# Substitutions in a nanobody against V-type ATP synthase subunit F

The target is V-type ATP synthase subunit F from Fusobacterium nucleatum subsp. nucleatum: MKLMYKIAVIGDKDSVLAFKILGVDVFITLDAQEARKTIDRIAKENYGIIFVTEQLAKDIPETIKRYNSEIIPAVILIPSNKGSLNIGLTNIDKNVEKAIGSKIM

The starting nanobody, numbered sequentially along its chain, is: QLQLVESGGGLVQAGGSMRLSCAASGSFINLITGWHRQAPGKQRELVAAILNGNTVYDDSVKGRFTISRDNTKNTVYLQMNSLKVEDTAVYYCARFNPFGWPKAYWGQGTQVTVSS

Predicted complex (target, then binder):
């Protein structure tokens, strides 16, 4: 079995659509309530990593904090196409490489 | 250093076809190659992307556009069929990591104009 867990990304279309090419399940939304519901729902599914764009994460801090202490899923912030907050970049390559078994850059 | 050159744009009637090419010089073969477009007054949007044979398309072009790669020429193509007036835009080739680091490499763009 190459992967035991799935990987998800949630955010605006222009930031997240290309992740599909890496085998990541893409959830496109700009709405904070929809994002909270989606994250809480898929956290109970077989996702090892959930990426959230930094711009969206700013609108749902309590949801992000809920998973801070969880080993699975790992909720990790990524930059949006509107700009980077540089919070999550340092570990992205390692976590994506581990989860999908290939280096993307 | 990586340089990207687009070609193949121009004027075409609605319902017609056009093929864009993106020739790359340099390294980073494992970066995602994408075609983006920017219509007047709109934000640039990803249209199609390819990495190692895997592809993704925006819903607005699915079934009409096909992205493909010729590794021997280090060139990526966008075949555009059943063109609509709304496809009118400057089309940009880019090589990027979807995490945004390192910064994406962009071509200068090629104009596609679809007339009714």
């Amino acid at each position: 079995m190459k992967l035991m867990y799935k990987i998800a990304v949630i955010g605006d279309k222009d930031s997240v659509l290309a992740f599909k090419i890496l085998g990541v399940d893409v959830f496109i939304t700009l709405d904070a309530q929809e994002a909270r519901k989606t994250i809480d729902r898929i956290a109970k599914e077989n996702y090892g990593i959930i990426f959230v764009t930094e711009q969206l994460a700013k609108d749902i801090p309590e949801t992000i904090k809920r998973y801070n202490s969880e080993i699975i899923p790992a909720v990790i912030l990524i930059p949006s196409n509107k700009g980077s907050l540089n919070i999550g970049l340092t570990n992205i390559d390692k976590n994506v490489e581990k989860a999908i078994g290939s280096k993307i850059m | 250093q990586l340089q990207l050159v687009e070609s193949g744009g121009g004027l075409v009637q609605a319902g017609g076809s056009m093929r864009l090419s993106c020739a790359a010089s340099g390294s980073f073969i494992n970066l995602i190659t994408g075609w983006h477009r920017q219509a007047p007054g709109k934000q640039r949007e990803l249209v199609a992307a390819i990495l190692n044979g895997n592809t993704v398309y925006d819903d607005s072009v699915k079934g009409r556009f096909t992205i493909s790669r010729d590794n021997t020429k280090n060139t990526v193509y966008l075949q555009m069929n059943s063109l609509k007036v709304e496809d009118t835009a400057v089309y940009y080739c880019a090589r990027f990591n979807p995490f945004g680091w390192p910064k994406a490499y962009w071509g200068q763009g090629t104009q596609v104009t679809v007339s009714s």

None of these binders has been made or tested, so all structures and binding effects are computed predictions.

1. The F96L/W101N variant is predicted to associate with the target less readily than the starting design, which remains the current lead. Both substitutions take an aromatic ring out of the binder's CDR3 loop. Losing that much nonpolar surface could be costly, but neither design docks in a reliable position, so there are no contacts to confirm it.

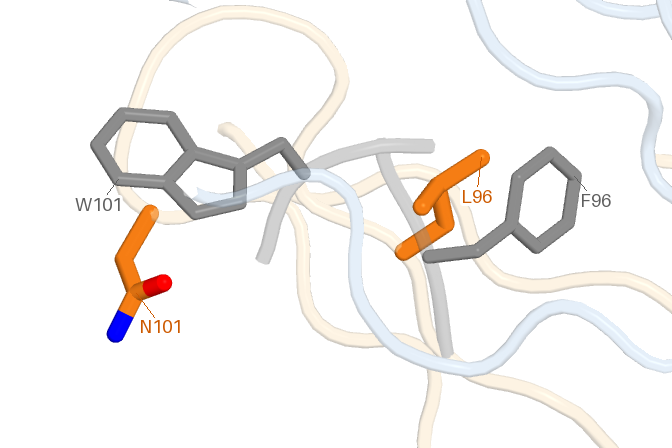
W101N and F96L, with the previous binder overlaid on the new pose, old side chains gray and new ones orange; target residues, blue in close-ups, are too distant to appear here. Dashes in these pictures mark polar contacts in a single prediction; only those that persist from model to model count as bonds in the text.

2. Predicted binding with F28Y/F99W holds at about the same level, and the current lead stays. The binder gains a hydroxyl at position 28 in CDR1 and a larger ring at position 99 in CDR3. Its placement is uncertain before and after, so this says little about what either position prefers.

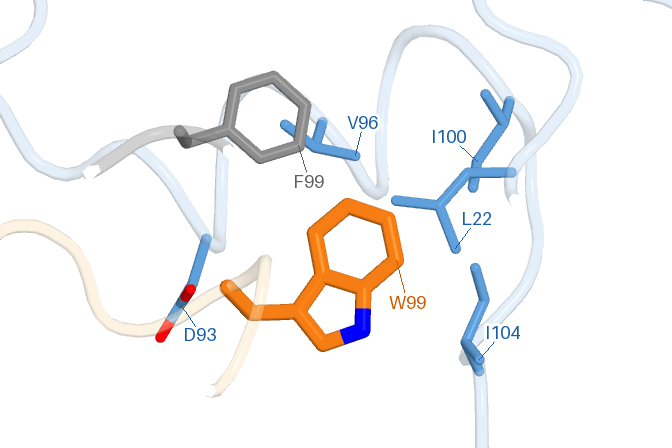
F99W with target Leu22, Asp93, Val96, Ile100 and Ile104, the previous binder overlaid on the new pose.

3. L51G/W101F strengthens predicted binding and becomes the current lead. The binder now takes up a defined position, with Gly51 in CDR2 grazing target Ile21 and Phe101 in CDR3 making no lasting contact. Since neither new residue offers much directly, the smaller side chains may relieve crowding, though either substitution could be responsible.

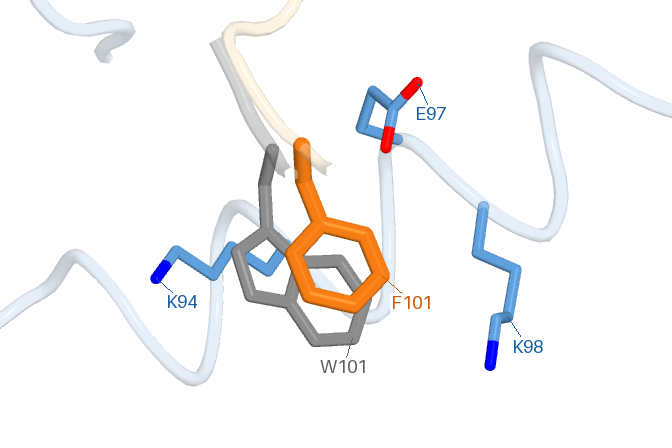
W101F with target Lys94, Glu97 and Lys98, the previous binder overlaid on the new pose.

4. The I32F/F101W variant is expected to associate far less readily than the current lead and is dropped. Binder Ile32 in CDR1 rests against target Ile21 in the lead, while binder Phe101 has no consistent partner. With both enlarged, the docking becomes uncertain. The combined bulk may not fit this version of the interface, but the trial does not separate the two positions.

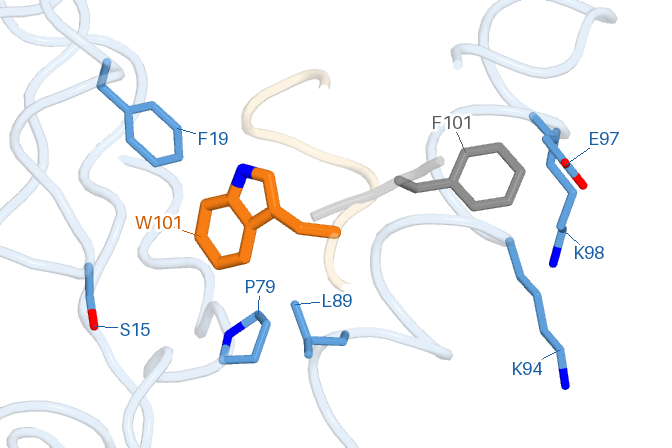
F101W with target Ser15, Phe19, Pro79, Leu89, Lys94, Glu97 and Lys98.

5. Computed binding with N54I/N97R worsens sharply, so the current lead stands. Binder Asn54 in CDR2 lies against target Ile21 and hydrogen bonds to its backbone, a bond that an isoleucine side chain cannot make. In CDR3, a long, charged arginine replaces Asn97, which has no regular target contact. Either change might explain why the variant has no dependable placement.

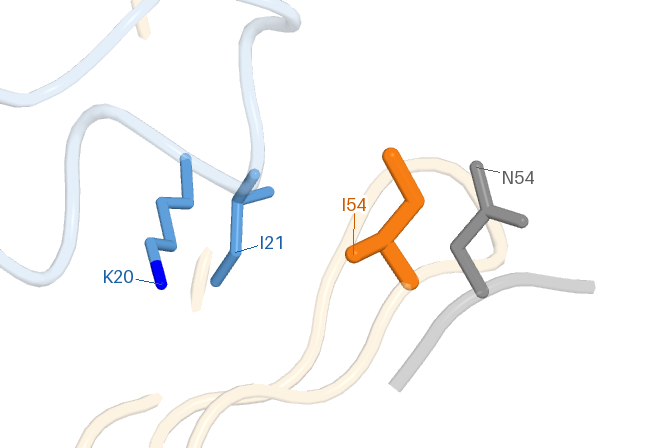
N54I with target Lys20 and Ile21.

6. Y57F/F99L weakens predicted binding and is not kept. Binder position 57 in CDR2 only brushes target Leu17, with or without its hydroxyl. Binder Phe99 sits against target Phe19, Leu22 and Phe51, whereas Leu99 keeps the phenylalanines and trades Leu22 for Ile100. The binder also shifts: its Ile32 reaches target Met105, its Phe101 reaches target Glu97, and its Ala49 leaves target Ile21. A flat ring at 99 plausibly suits this aromatic patch better than a branched chain.

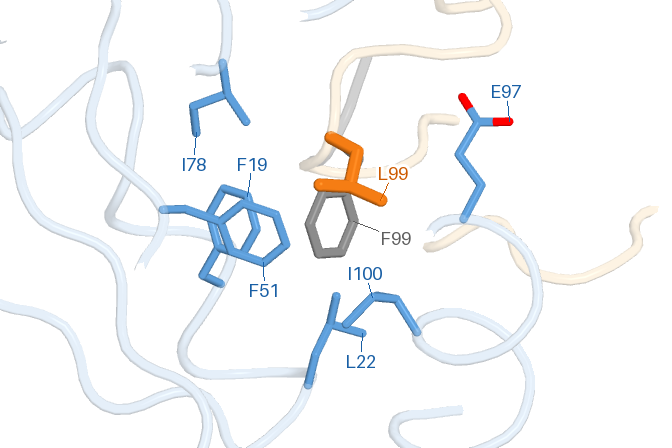
F99L with target Phe19, Leu22, Phe51, Ile78, Glu97 and Ile100.

7. The T55M/N97Y variant is modelled as associating far less readily than the current lead and is set aside. Binder Thr55 in CDR2 hardly reaches target Ile21, and binder Asn97 has no stable partner, yet replacing them leaves the docking unresolved. Their contacts do not explain so large a loss. The bigger side chains may crowd the interface or reshape the loops.

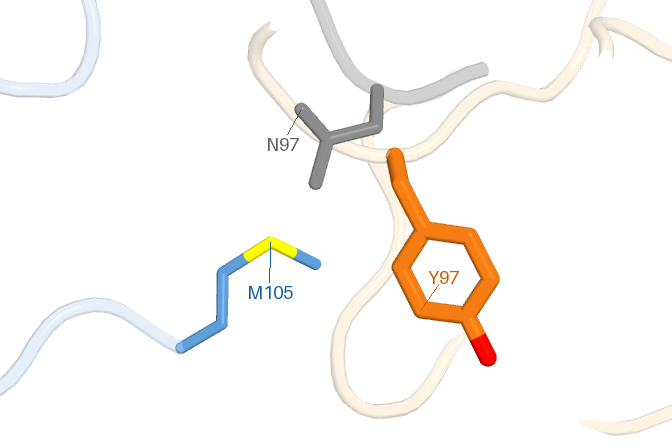
N97Y with target Met105, the previous binder overlaid on the new pose.

8. Predicted binding with N97H/P98Y worsens greatly, and the current lead is retained. Binder Pro98 in CDR3 nestles against Ala18, Phe19 and Leu22 on a target helix, and the variant has no reliable placement. Proline both supplies a compact nonpolar surface and restricts the backbone, so it may help shape the loop. Binder Asn97 may do so too, since every replacement accompanies a large predicted loss, although it is never changed alone.

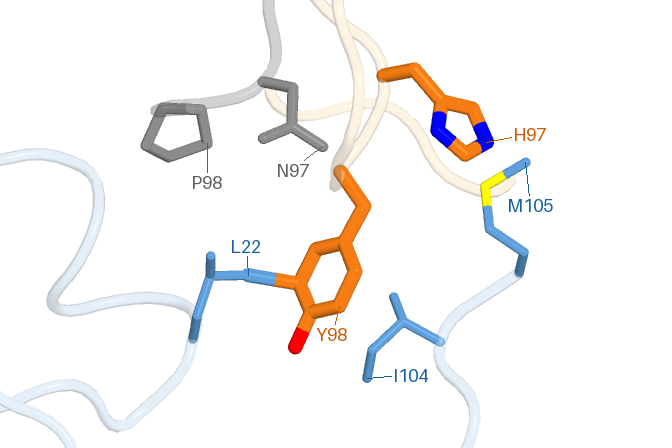
P98Y and N97H with target Leu22, Ile104 and Met105, the previous binder overlaid on the new pose.

9. G100A/F101W strengthens computed binding and becomes the current lead. Neither old CDR3 residue holds a target contact. Now Ala100 grazes target Pro79, while Trp101 hydrogen bonds to the backbone of target Ser15 and lies against Ser15, Ser80 and Asn81. As the binder shifts, its framework Leu46 forms a backbone hydrogen bond to target Asp14, its Phe99 gains target Ile100, and its Pro102 meets target Pro79. In exchange, binder Ala49 loses its packing with target Ile21, and binder Pro98 leaves target Ala18 and Leu22. Tryptophan offers a hydrogen bond donor that phenylalanine lacks, but trial 4 suggests that its value depends on context. Alanine, being less flexible than glycine, may help position it.

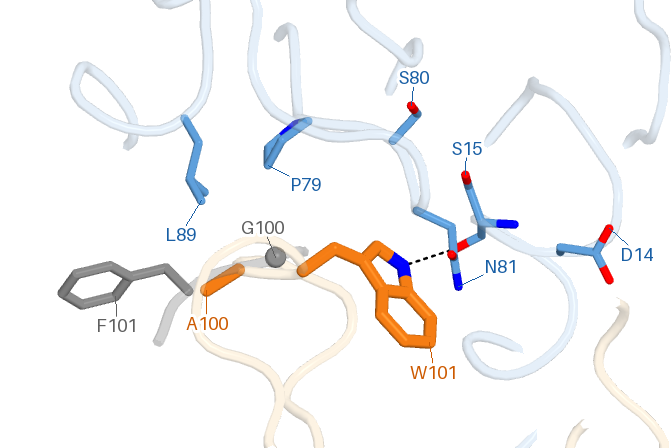
F101W and G100A with target Asp14, Ser15, Pro79, Ser80, Asn81 and Leu89, the previous binder overlaid on the new pose.

10. The D58Y/F99W variant is predicted to associate far less readily than the current lead and is discarded. Binder Asp58 in CDR2 forms a salt bridge with target Lys13, which neutral tyrosine cannot reproduce. Binder Phe99 is surrounded by target Phe19, Phe51, Ile92, Glu97 and Ile100, where tryptophan may be too large. Either change could account for the loss of a defined binding position.

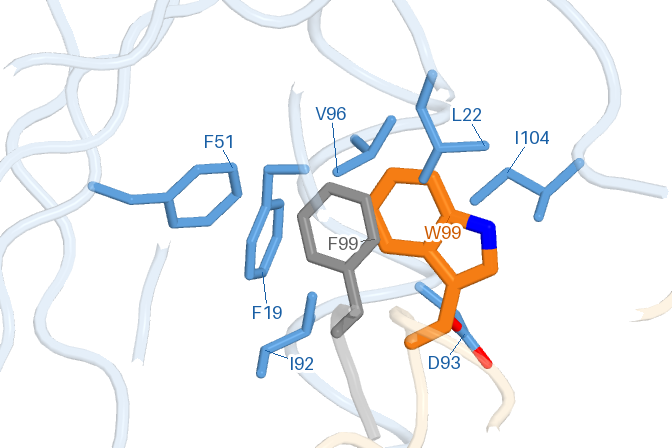
F99W with target Phe19, Leu22, Phe51, Ile92, Asp93, Val96 and Ile104.

11. Modelled binding with I32F/G51Y improves slightly, making this the current lead. Binder Ile32 touches only target Ile21, whereas Phe32 spans Ala18, Ile21 and Leu22. Binder Gly51 just skims target Ile21 and Ile104, whereas Tyr51 presses against Ile21 and Leu22. The rings cover more of the helix's hydrophobic face, but other changes may offset this. Binder Asn54 loses its hydrogen bond and packing with target Ile21, binder Leu46 leaves target Ala18, and binder Glu45 approaches the similarly negative target Asp14.

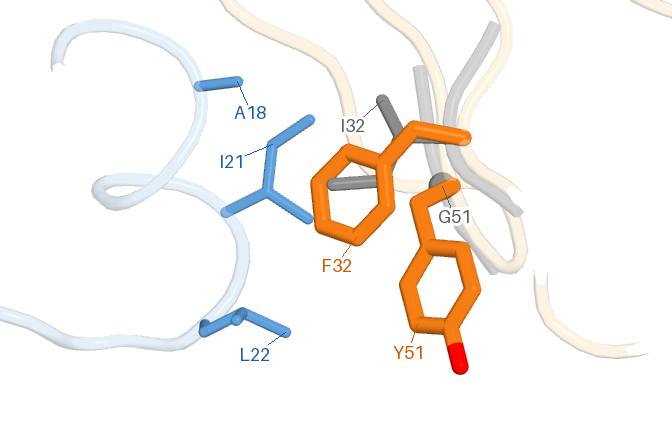
I32F and G51Y with target Ala18, Ile21 and Leu22.

12. F32I/P102G greatly weakens predicted binding, so the current lead stays. Binder Ile32 keeps target Ile21 and Leu22 but misses Ala18, and Gly102 in CDR3 gives up the proline's contacts with target Pro79 and Ser84. Packing also disappears between binder Val56 and target Ile21, and between binder Trp101 and target Ser15. New contacts from binder Leu31, Gln43 and Leu46 to target Met105, Lys82 and Ala18, respectively, do not compensate. Earlier leads tolerate Ile32, so a looser CDR3 is a plausible cause, though it is not tested separately.

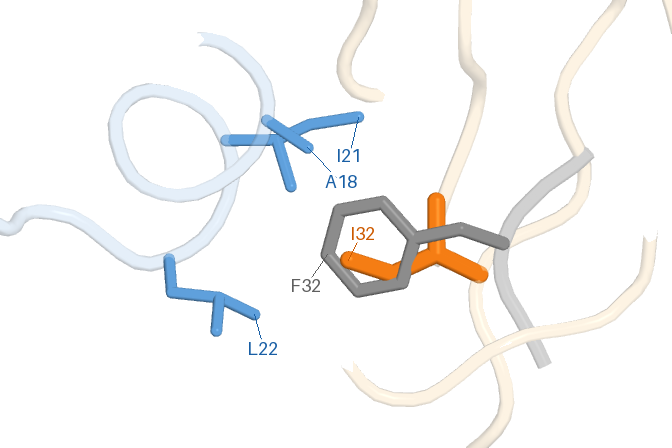
F32I with target Ala18, Ile21 and Leu22.

13. The Y51F/Y57W variant is expected to associate less readily than the current lead and is not carried forward. Binder Phe51 meets target Ile21 and Leu22 just as the tyrosine does, and Trp57, like Tyr57, only skirts target Leu17. Binder Asn30 and Leu31 even gain contact with target Met105, including a hydrogen bond between backbones from Asn30. The contacts do not explain this result.

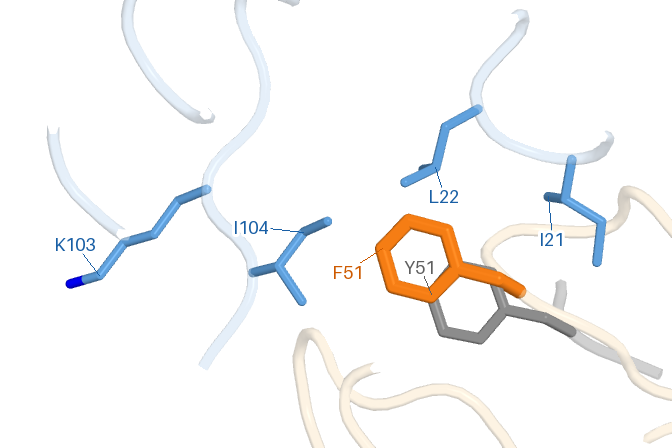
Y51F with target Ile21, Leu22, Lys103 and Ile104.

14. Computed binding with D58I/W101L worsens steeply, leaving the current lead in place. Isoleucine cannot keep binder Asp58's salt bridge with target Lys13. Leucine lacks both the ring NH that lets binder Trp101 bond to the target Ser15 backbone and the broad face it presents to Ser15, Ser80 and Asn81. The docking becomes unreliable, probably because polar anchors in separate loops go at once.

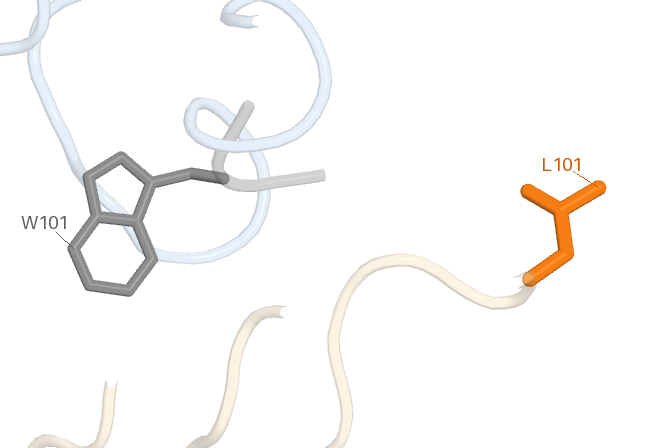
W101L, with the previous binder overlaid on the new pose and no target residue near enough to draw.

15. F99V/W101A severely weakens predicted binding and is dropped. In the current lead, binder Phe99 reaches target Phe19, Phe51 and Ile92, while binder Trp101 bridges target Ser15 and the loop at Ser80 and Asn81. Valine and alanine are probably too short for these roles, and the variant settles into no clear position.

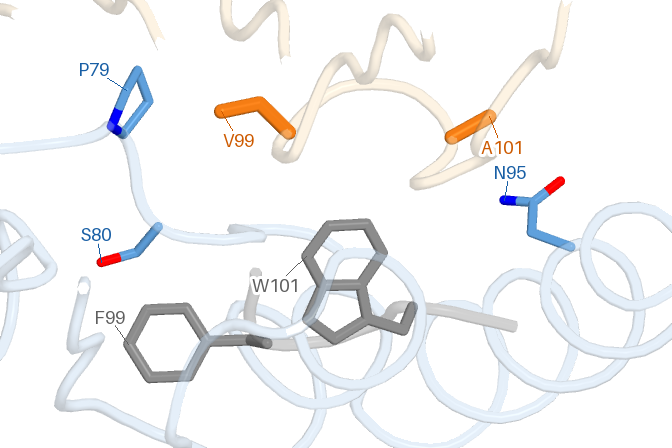
F99V and W101A with target Pro79, Ser80 and Asn95, the previous binder overlaid on the new pose.

16. The Y51I/F99Y variant is predicted to associate far less readily than the current lead, which stands. Isoleucine removes the binder ring that covers target Ile21 and Leu22. Tyrosine at 99 would bring a hydroxyl among target Phe19, Phe51 and Ile92, whose side chains cannot hydrogen bond to it. Burying an unpaired polar group is usually costly, but either substitution could explain the uncertain docking.

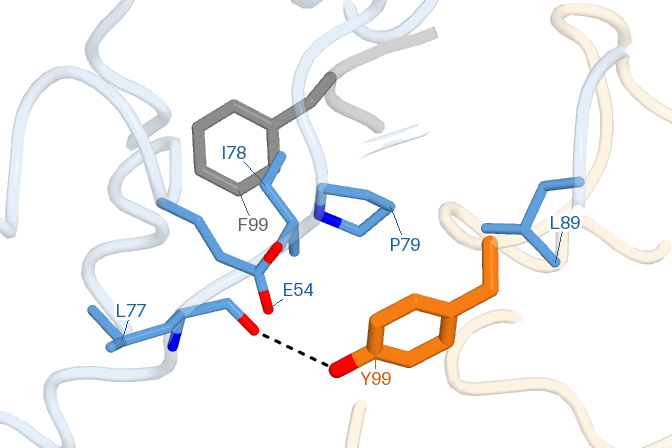
F99Y with target Glu54, Leu77, Ile78, Pro79 and Leu89, the previous binder overlaid on the new pose.

17. Modelled binding with A49L/F99I worsens by a wide margin, and the pair is not kept. Binder Ala49 in CDR2 lightly touches target Ala18 and Ile21, where leucine may lack room. Isoleucine at 99 is hydrophobic, but its branched shape may fit target Phe19, Phe51 and Ile92 less well than the ring does. The variant cannot be placed reliably, so both explanations are tentative.

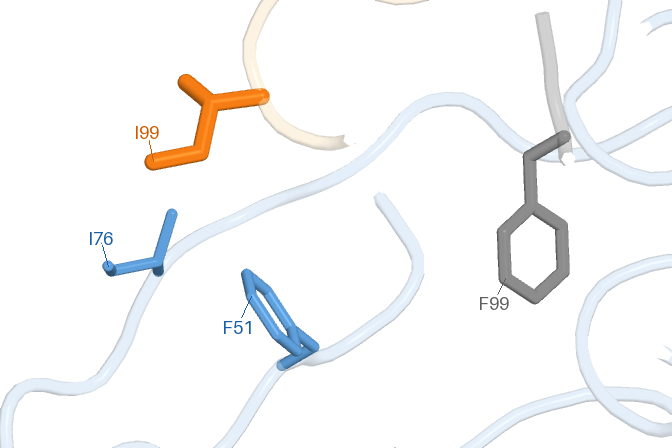
F99I with target Phe51 and Ile76, the previous binder overlaid on the new pose.

18. T33S/N54K slightly strengthens predicted binding and becomes the current lead. Binder position 33 in CDR1 has no persistent target contact with either residue. Binder Asn54 by now only grazes target Ile21, whereas Lys54 lies against it, presumably using the nonpolar stretch of its side chain. Unlike in trial 5, there is no hydrogen bond left to lose, although an indirect contribution from Ser33 remains possible.

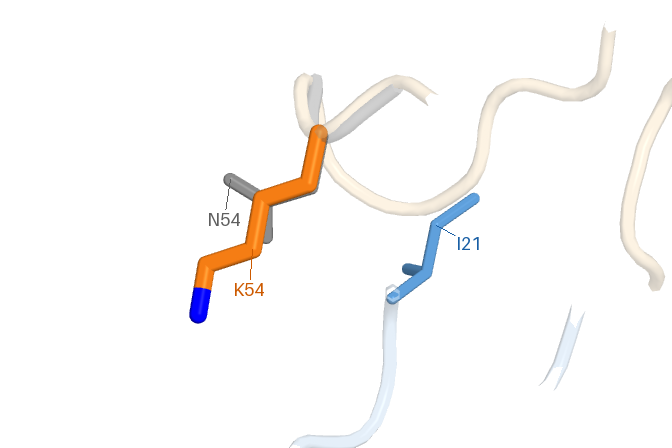
N54K with target Ile21.

19. The F28S/K103Y variant is expected to associate about as readily as the current lead, which is kept. Binder position 28 has no firm target contact before or after. In CDR3, Tyr103 reaches target Leu89 where the lysine has no regular partner. Binder Asn30 also meets target Ile104 and Met105 and hydrogen bonds to the Ile104 backbone. These added contacts bring no clear predicted benefit.

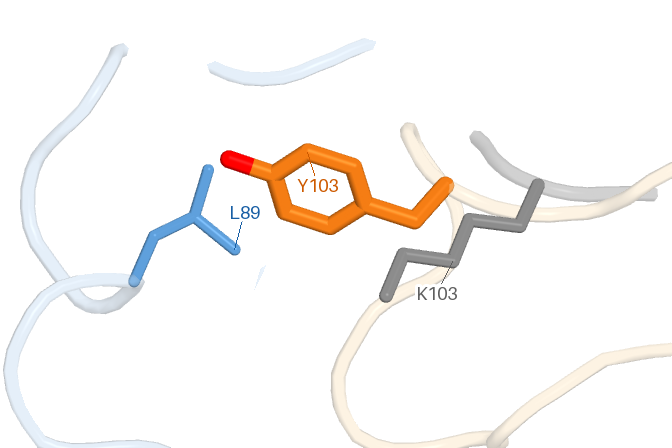
K103Y with target Leu89.

The best design overall is the one from trial 18: QLQLVESGGGLVQAGGSMRLSCAASGSFINLFSGWHRQAPGKQRELVAAIYNGKTVYDDSVKGRFTISRDNTKNTVYLQMNSLKVEDTAVYYCARFNPFAWPKAYWGQGTQVTVSS

It differs from the start by I32F/T33S/L51Y/N54K/G100A, with Trp101 back in its starting form. It is predicted to bind far better than the start, and its interface is modelled with confidence.

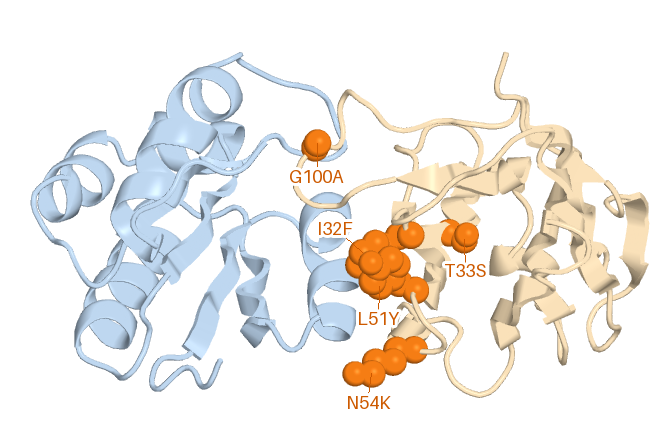
The whole final complex, with the target pale blue, the binder pale orange and the side chains that differ from the start as orange spheres.

Because the substitutions come in pairs, preferences at single positions are inferences. The predictions favor a binder that covers the hydrophobic helix face formed by target Ala18, Ile21 and Leu22. Aromatic Phe32 and Tyr51 do this on the binder, supported by Lys54, Val56 and Phe96. In CDR3, they favor Pro98 against target Phe19 and a plain phenyl ring at 99 against target Phe19 and Phe51. They also favor Ala100 followed by Trp101, which hydrogen bonds to the target Ser15 backbone, and a rigid Pro102 against target Pro79.

Among the polar contacts, the predictions favor an acidic side chain at binder position 58 to pair with target Lys13. The framework takes part as well, with backbone hydrogen bonds from Arg44 to target Lys82 and from Leu46 to target Asp14.

The changes to avoid on the binder, as far as the predictions go, are aliphatic, larger or more polar replacements for Phe99, nonaromatic residues at 101, and loss of Asp58 or either CDR3 proline. They also favor keeping Asn97, even though it makes no lasting contact with the target.